# Fitting a minibinder to a Rikenellaceae regulator

This site asks a binder to cover an oily surface of methionines, isoleucines and aromatic rings while accommodating the glutamates and arginines around it. The target is a predicted transcriptional regulator from Rikenellaceae, or possibly one domain of it.

Target sequence: MNTKITELTRGEEEIMQILWRLGDAVVNDIIARTDEPHPKYTTVATFLKILENKGFVSHTAEGKSHRYFPLIGREEYARGVMSSMLSSYFDGSLAQLVSFFSRHENISAREMDEILEIMRNAKK

The starting design is a 63-residue minibinder that meets the target with two helices.

Starting sequence: SSARRDFFRALKRLIRALLRFARFERSGRARSDPRRRRRLKRAFLRAFADAVFAFLRWKRSLA

In silico complex, binder last:
């Protein structure tokens, strides 16, 4: 169930990754950090407006332009996405997630027990 | 695929960081070295986020 954090589109996430790295930025700073071909100014500005409407960013005034900064942290976003993934891919089952991972990563039974205990006892 | 391999590599790093943090928490030294506790916790949280983003890249590569 998606209660607070909605998974962003690839374009929206790219902008957030840049903002998380920079801390705050104007549109041209963001463009400079994208892969070629660079997006147009108005394209990035539109993504920032969408992100602001979604509660992911805000801005302060800086001359005639806006300086944007994240409202939701990188780890906070990742936690919300993981919660959604657990619901969608593993039927909300921590045991199924751990079983899937153990088949792929050669994790010992003792290590798996430690992980499960941590997850049961510490929610962050 | 490279995205798949990147995800499982990120997941392995996450598990190692989680175990290091958990073992430190249970070692009895966590109260006497709060800076190291904080550093280990931050390393775990960063590895967690890295794994989530690696998974999203892999998921998108399948589309």
């Amino acid at each position: 169930m998606n209660t607070k954090i909605t998974e962003l589109t690839r374009g929206e996430e790219e902008i957030m990754q840049i903002l998380w790295r920079l801390g705050d930025a104007v549109v041209n700073d963001i463009i400079a950090r994208t892969d070629e071909p660079h997006p147009k100014y108005t394209t990035v500005a539109t993504f920032l407006k969408i992100l602001e409407n979604k509660g992911f960013v805000s801005h302060t005034a800086e001359g005639k332009s806006h300086r944007y900064f994240p409202l939701i942290g990188r780890e906070e976003y990742a936690r919300g996405v993981m919660s959604s993934m657990l619901s969608s891919y593993f039927d909300g089952s921590l045991a199924q997630l751990v079983s899937f991972f153990s088949r792929h990563e050669n994790i010992s039974a003792r290590e798996m027990d430690e992980i499960l205990e941590i997850m049961r006892n510490a929610k962050k | 695929s490279s995205a798949r391999r990147d995800f499982f590599r990120a997941l392995k790093r996450l598990i190692r960081a989680l175990l290091r943090f958990a073992r430190f928490e249970r070692s009895g030294r966590a109260r006497s070295d709060p800076r190291r506790r904080r550093r280990l916790k931050r390393a775990f949280l960063r590895a967690f986020a890295d794994a989530v983003f690696a998974f999203l890249r892999w998921k998108r590569s399948l589309a």

Every structure and binding effect here is a computer prediction, and nothing has been measured. Each mutant is built on, and compared with, the best design so far.

## 1. Positions 15 and 59

Is predicted binding worse or better with I15W and K59R? Neither; it is about the same, so the starting design stays. On the first helix, Trp15 keeps isoleucine's contacts with target Ile107 and Ile115 and also reaches Phe101 and Glu111. On the second, Arg59 preserves lysine's salt bridge to target Glu7. The added contacts bring no evident gain.

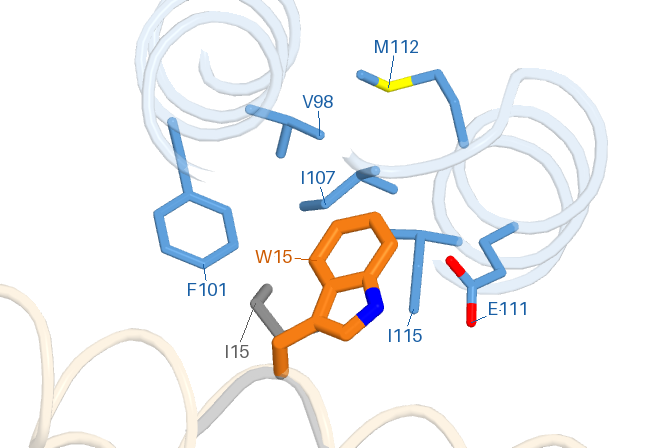
I15W near target Phe101, Ile107, Glu111 and Ile115, with the old side chain gray, the new one orange and target residues blue. Throughout, dashed lines are the polar contacts of just the one model drawn; the text goes by what most predictions agree on, which may be fewer bonds.

## 2. Positions 11, 12, 16 and 45

After L11D, K12E, R16H and L45V, does predicted binding go down? Yes, steeply, and no reliable bound structure emerges. Leu11 originally rests against target Phe101, an unwelcoming neighbor for aspartate, while Lys12 grazes target Glu105, which could repel glutamate. Either might contribute. Arg16 and Leu45 have little or no contact to lose.

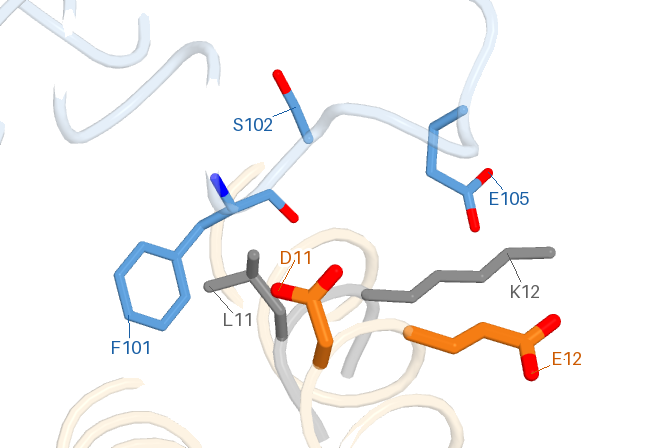
L11D and K12E with target Phe101, Ser102 and Glu105.

## 3. Positions 8 and 23

Where does the mutant with F8V and R23E stand in predicted binding? Behind the best design so far. Position 8 leaves target His104 and Glu105 for Ile107 and Glu111, and binder Leu11 loses target Phe101, suggesting that the first helix shifts. Reversing the charge at 23 also removes the salt bridge to target Glu114.

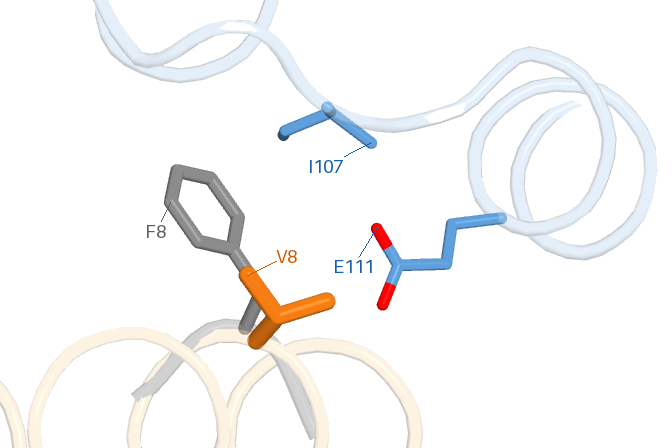
F8V with target Ile107 and Glu111, the old binder laid onto the new pose.

## 4. Positions 26 and 50

With R26Q and D50T, is the binder expected to hold more tightly or more loosely? More loosely, and its placement becomes uncertain. Arg26 only brushes target Glu117, but Asp50, on the second helix, forms a salt bridge with target Arg74. Neutral threonine cannot replace that charge pairing, making it the likelier cause.

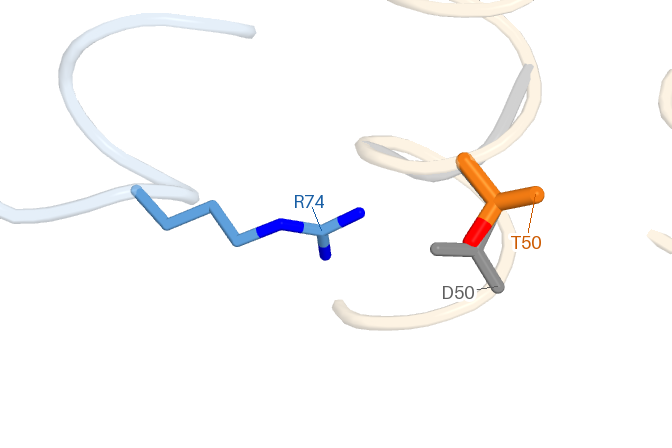
D50T beside target Arg74.

## 5. Positions 22 and 51

What do A22G and A51M do to the modelled interaction? They tighten it, and both are carried forward. Ala51 makes no lasting contact, whereas the long, flexible Met51 reaches target Met82, plausibly filling empty hydrophobic space. Gly22 retains only a trace of alanine's contact with target Ile118. Elsewhere, binder Lys59 gains target Tyr89. The methionine is an appealing explanation, but it is not tested alone.

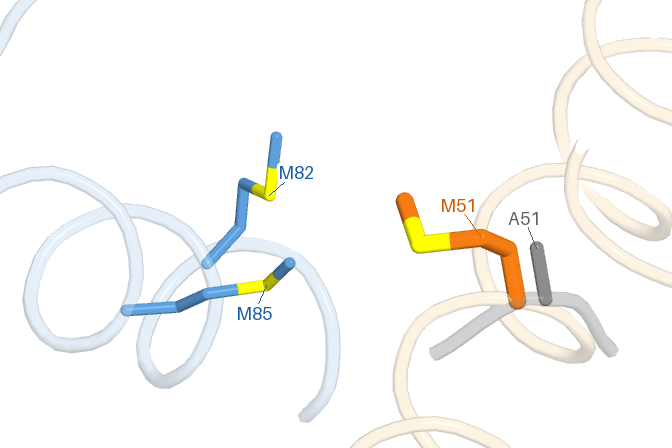
A51M with target Met82 and Met85.

## 6. Positions 7 and 49

Are F7M and A49D predicted to be harmful or helpful? Very harmful, apparently. Met7 loses phenylalanine's faint contact with target Phe100. Ala49 lies against target Arg74 and Glu75; aspartate gains a salt bridge to the former but brings negative charge close to the latter. Binder Phe48 also loses target Ala78 and Arg79, so crowding or repulsion may outweigh the new bridge.

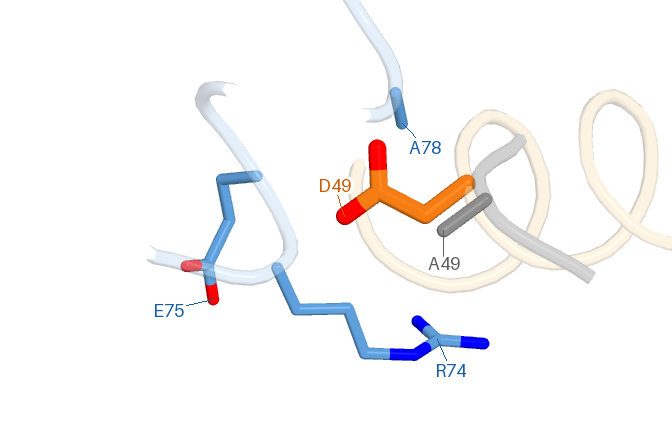
A49D among target Arg74, Glu75 and Ala78.

## 7. Positions 23 and 60

Is computed binding worse or better with R23G and R60I? Much worse, with no dependable placement on the target. Arg23 had paired with target Glu111 and Glu114. Arg60, at the far end of the second helix, had paired with target Glu7 and Glu13 and hydrogen-bonded to the Leu8 backbone. Neither replacement side chain offers this chemistry, so the binder probably loses anchors at both ends of the site.

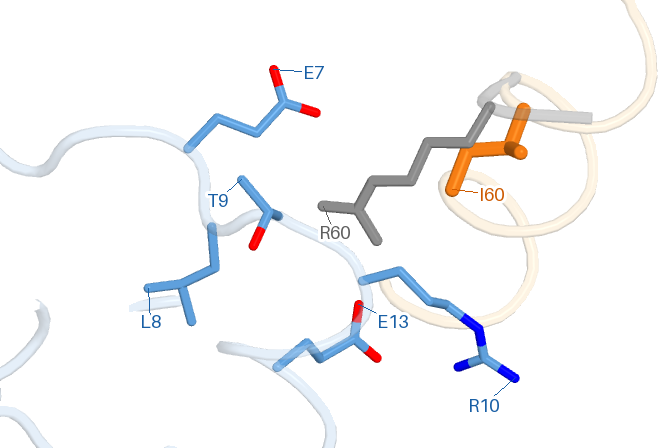
R60I near target Glu7, Leu8, Arg10 and Glu13.

## 8. Positions 44 and 48

Does predicted binding fall after F44I and F48I? Yes, it falls. Position 44 loses target Ala122. Phe48 spreads across target Ala78, Arg79 and Met82, whereas Ile48 only skims Met82. Binder Arg23 also loses its salt bridges. Isoleucine is hydrophobic too, but its shorter, branched shape may lack the necessary reach.

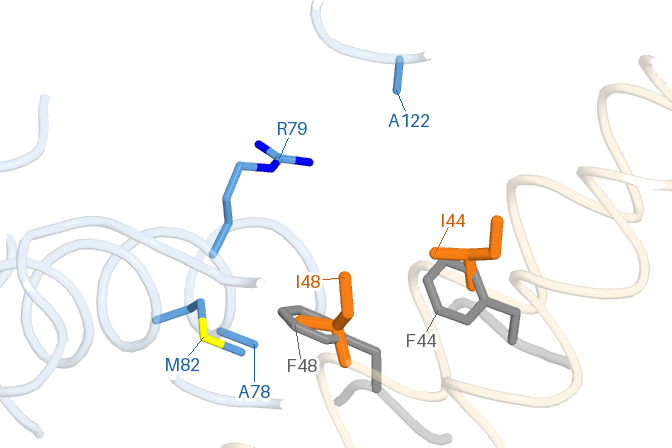
F48I and F44I with target Ala78, Arg79, Met82 and Ala122.

## 9. Positions 49 and 56

Where do A49R and L56I leave predicted binding? Far behind the best design so far, without a trustworthy complex. Arginine puts bulk and positive charge where alanine sat against target Arg74 and Glu75. Isoleucine reshapes a side chain that touched target Glu7 and Val81. With either charge at 49 now appearing in a poor mutant, limited room is a reasonable guess.

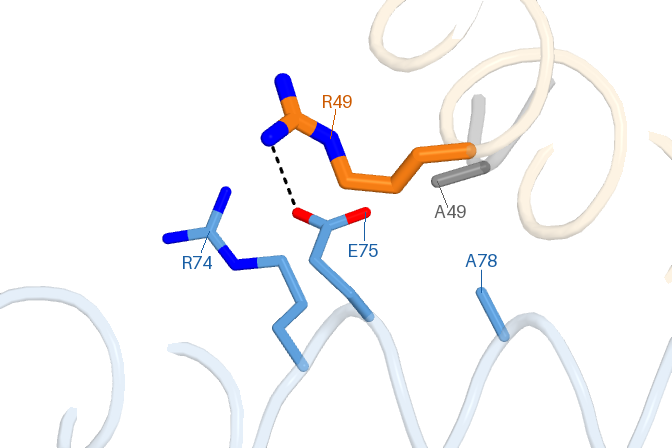
A49R with target Arg74, Glu75 and Ala78.

## 10. Positions 22 and 56

Is the mutant with G22L and L56R expected to bind more tightly or more loosely? More loosely. Leu22 makes fuller contact with target Ile118. Arg56 gives up target Val81 but forms salt bridges to Glu7 and Glu13 and a hydrogen bond to the Leu8 backbone. Meanwhile, binder Lys59 and Arg60 lose their bridges to target Glu7, and binder Leu19 loses target Glu114. The positive side chains may be competing, or Leu22 may nudge the first helix aside.

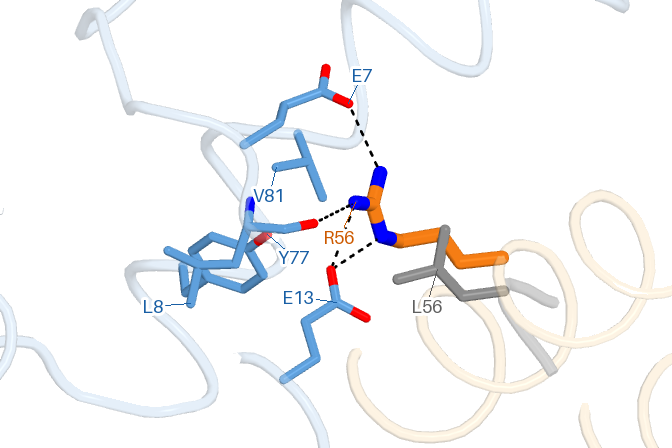
L56R with target Glu7, Leu8, Glu13 and Val81.

## 11. Positions 8 and 48

What do F8L and F48Q do to the predicted interaction? They strengthen it, and both are kept. Leu8 maintains phenylalanine's contacts with target Phe100 and His104, and binder Arg4 gains a hydrogen bond to that histidine. Gln48 only lightly touches target Arg79 and Met82, and binder Arg23 and Arg60 lose bridges to target Glu111 and Glu7, respectively. A better-seated first helix is possible, but the contacts do not fully explain the gain.

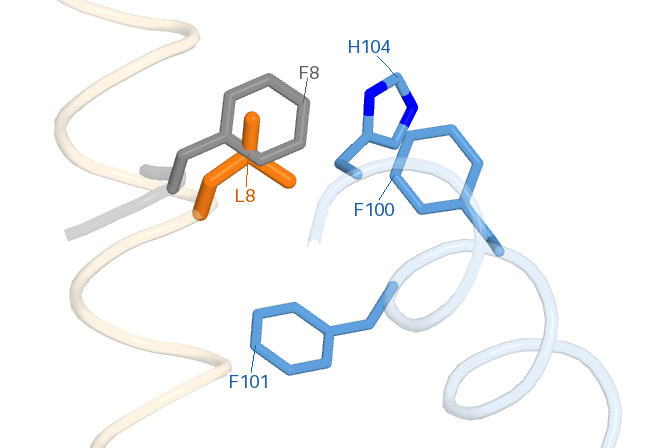
F8L with target Phe100, Phe101 and His104.

## 12. Positions 8, 12, 46 and 55

In the model, do L8N, K12E, R46Y and F55R harm or help? They do considerable harm. Polar Asn8 only grazes target Phe100 and Phe101, and binder Arg4 loses its hydrogen bond. Glu12 trades target Phe101 for a like-charged neighbor, Glu105. Tyr46 settles against target Glu75, while Arg55 keeps target Met85 but loses Tyr89. Poorer hydrophobic coverage and charge repulsion probably both matter.

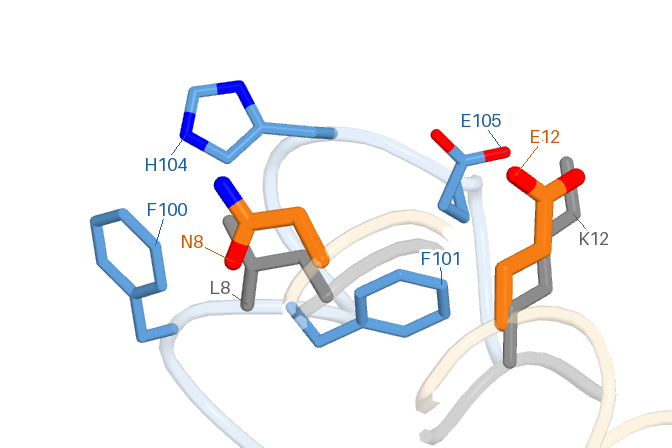
K12E and L8N with target Phe100, Phe101, His104 and Glu105.

## 13. Positions 49 and 59

Is predicted binding worse or better with A49Y and K59R? Far worse. Tyr49 touches target Glu75 and Ala78 but loses alanine's contact with Arg74. Arg59 keeps the bridge to target Glu7 and loses Tyr89. Since K59R appeared in the first mutant without a net penalty, suspicion falls on tyrosine. Acidic, basic and aromatic replacements for Ala49 have all accompanied large losses, consistent with a tight space.

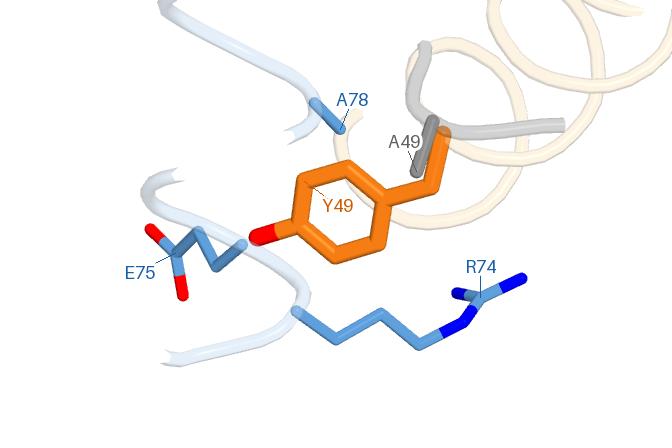
A49Y with target Arg74, Glu75 and Ala78.

## 14. Positions 48 and 55

After Q48S and F55L, does modelled binding go down? Yes, sharply. Short Ser48 loses glutamine's light contacts with target Arg79 and Met82. Leu55 keeps target Met85 but, like arginine earlier, misses Tyr89, suggesting that the phenylalanine ring is useful for spanning the two. Contacts along the first helix rearrange as well, with binder Leu8 losing target Phe100.

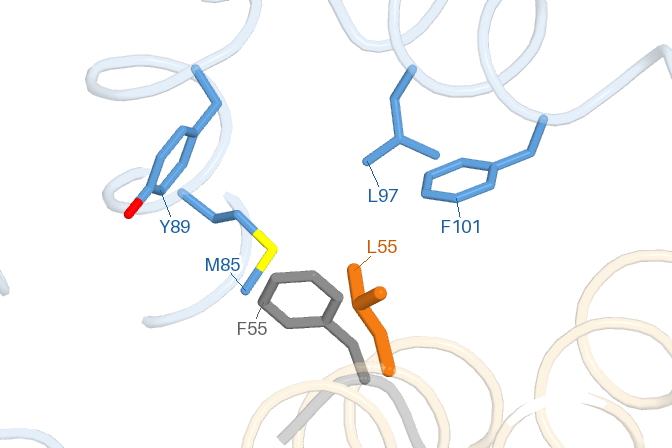
F55L with target Met85, Tyr89, Leu97 and Phe101.

## 15. Positions 11, 42, 56 and 60

Where does the mutant with L11G, R42K, L56R and R60W stand in predicted binding? Ahead, and all four substitutions are carried forward. Arg56 again exchanges target Val81 for salt bridges to Glu7 and Glu13 and a hydrogen bond to the Leu8 backbone. Trp60 lies against target Arg10 and Glu13, removing the like-charge encounter between binder Arg60 and target Arg10.

L56R also appeared in the weaker tenth mutant, so context seems important: here it may take over the polar role of Arg60 while tryptophan supplies a broad surface. Gly11 gives up most of leucine's contact with target Leu97 and Phe101, but binder Phe7 now reaches that ring. Position 42 stays clear of the target.

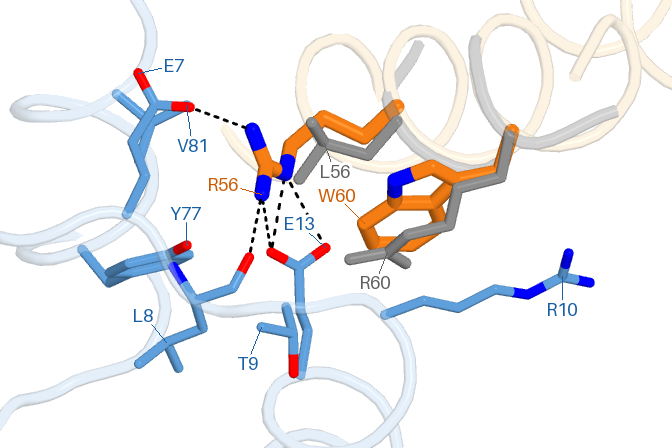
R60W and L56R with target Glu7, Leu8, Arg10 and Glu13.

## 16. Positions 46 and 60

Are R46L and W60N expected to make binding tighter or looser? Looser. Leu46 rests against target Glu75, offering no charge partner where arginine had lightly touched Arg74 and Glu75. Asn60 keeps target Arg10 but loses Glu13, perhaps because a small amide cannot cover what the tryptophan ring does.

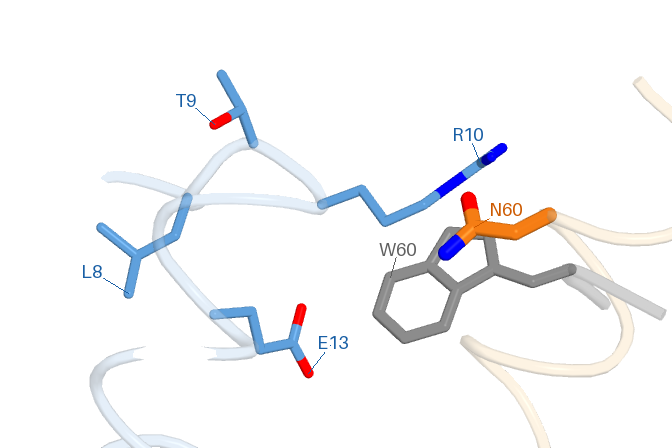
W60N with target Arg10 and Glu13.

## 17. Positions 4, 7, 52 and 59

What do R4K, F7H, V52I and K59W do to the computed interaction? They loosen it greatly. Lys4 loses the hydrogen bond to target His104, and the more polar His7 keeps target Phe101 but loses Phe100. Trp59, like lysine, touches target Tyr89. Ile52 adds target Val81 and Met85 to valine's Ala78 and Met82, yet binder Met51 loses both methionines. The larger residue may displace its neighbor, though no single cause is isolated.

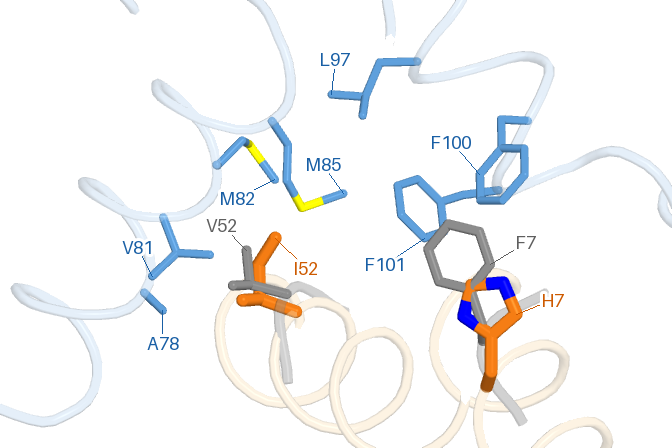
V52I and F7H with target Ala78, Val81, Met82, Met85, Phe100 and Phe101.

## 18. Positions 12 and 16

Are K12N and R16Q predicted to harm or help? Neither, apparently, and they are not kept. Asn12 touches target Glu105 as lysine does, and position 16 makes no lasting contact in either form. Positive charge seems dispensable at both.

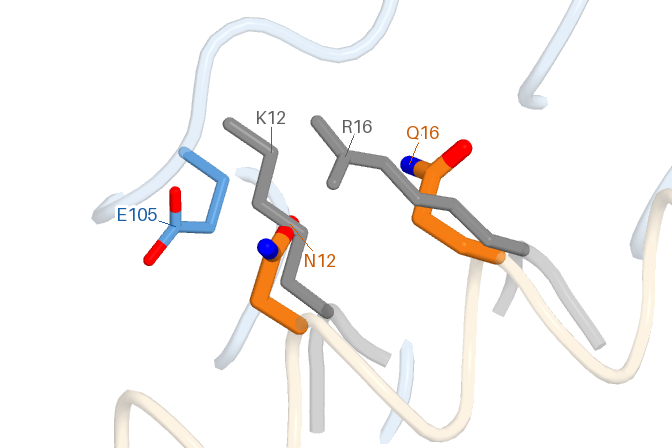
K12N and R16Q with target Glu105.

## What this target wants from a binder

The best design overall is mutant 15, which combines F8L, L11G, A22G, R42K, F48Q, A51M, L56R and R60W. Its predicted binding is far better than that of the starting design, and its interface is modelled with confidence.

Final sequence: SSARRDFLRAGKRLIRALLRFGRFERSGRARSDPRRRRRLKKAFLRAQADMVFAFRRWKWSLA

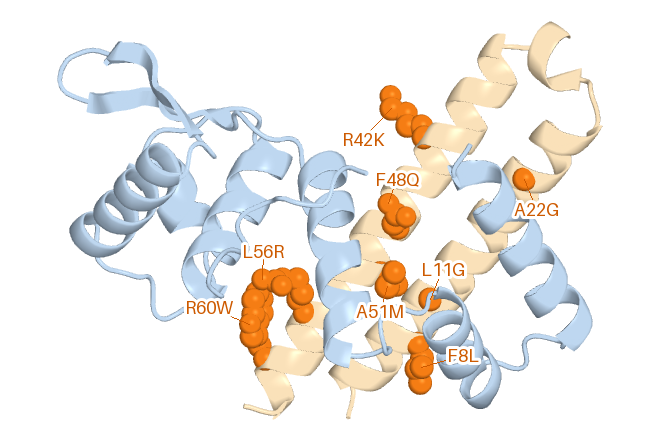
The final complex, with the target pale blue, the binder pale orange and side chains that differ from the start as orange spheres.

On the first helix, the predictions favor hydrophobic residues: Phe7 and Leu8 against the target's Phe100 region, and Ile15, Leu18 and Leu19 around target Ile115. Arginines at 4 and 23 supply polar links to target His104 and Glu114.

On the second helix, they favor Met51 and Val52 against target Met82, and an aromatic ring at 55 spanning target Met85 and Tyr89. Phe53 contacts a broad patch including target Trp20 and Tyr77, although it is never varied. Asp50 complements target Arg74. Near the tip, the favored pairing is arginine at 56, facing target Glu7 and Glu13, with tryptophan at 60 against target Arg10.

The predictions argue against enlarging Ala49, placing acids at 12 or 23, and making positions 7, 8 or 55 polar. Every mutant changes several residues together, so these preferences remain inferences, and a new contact is worth having only when weighed against those it displaces.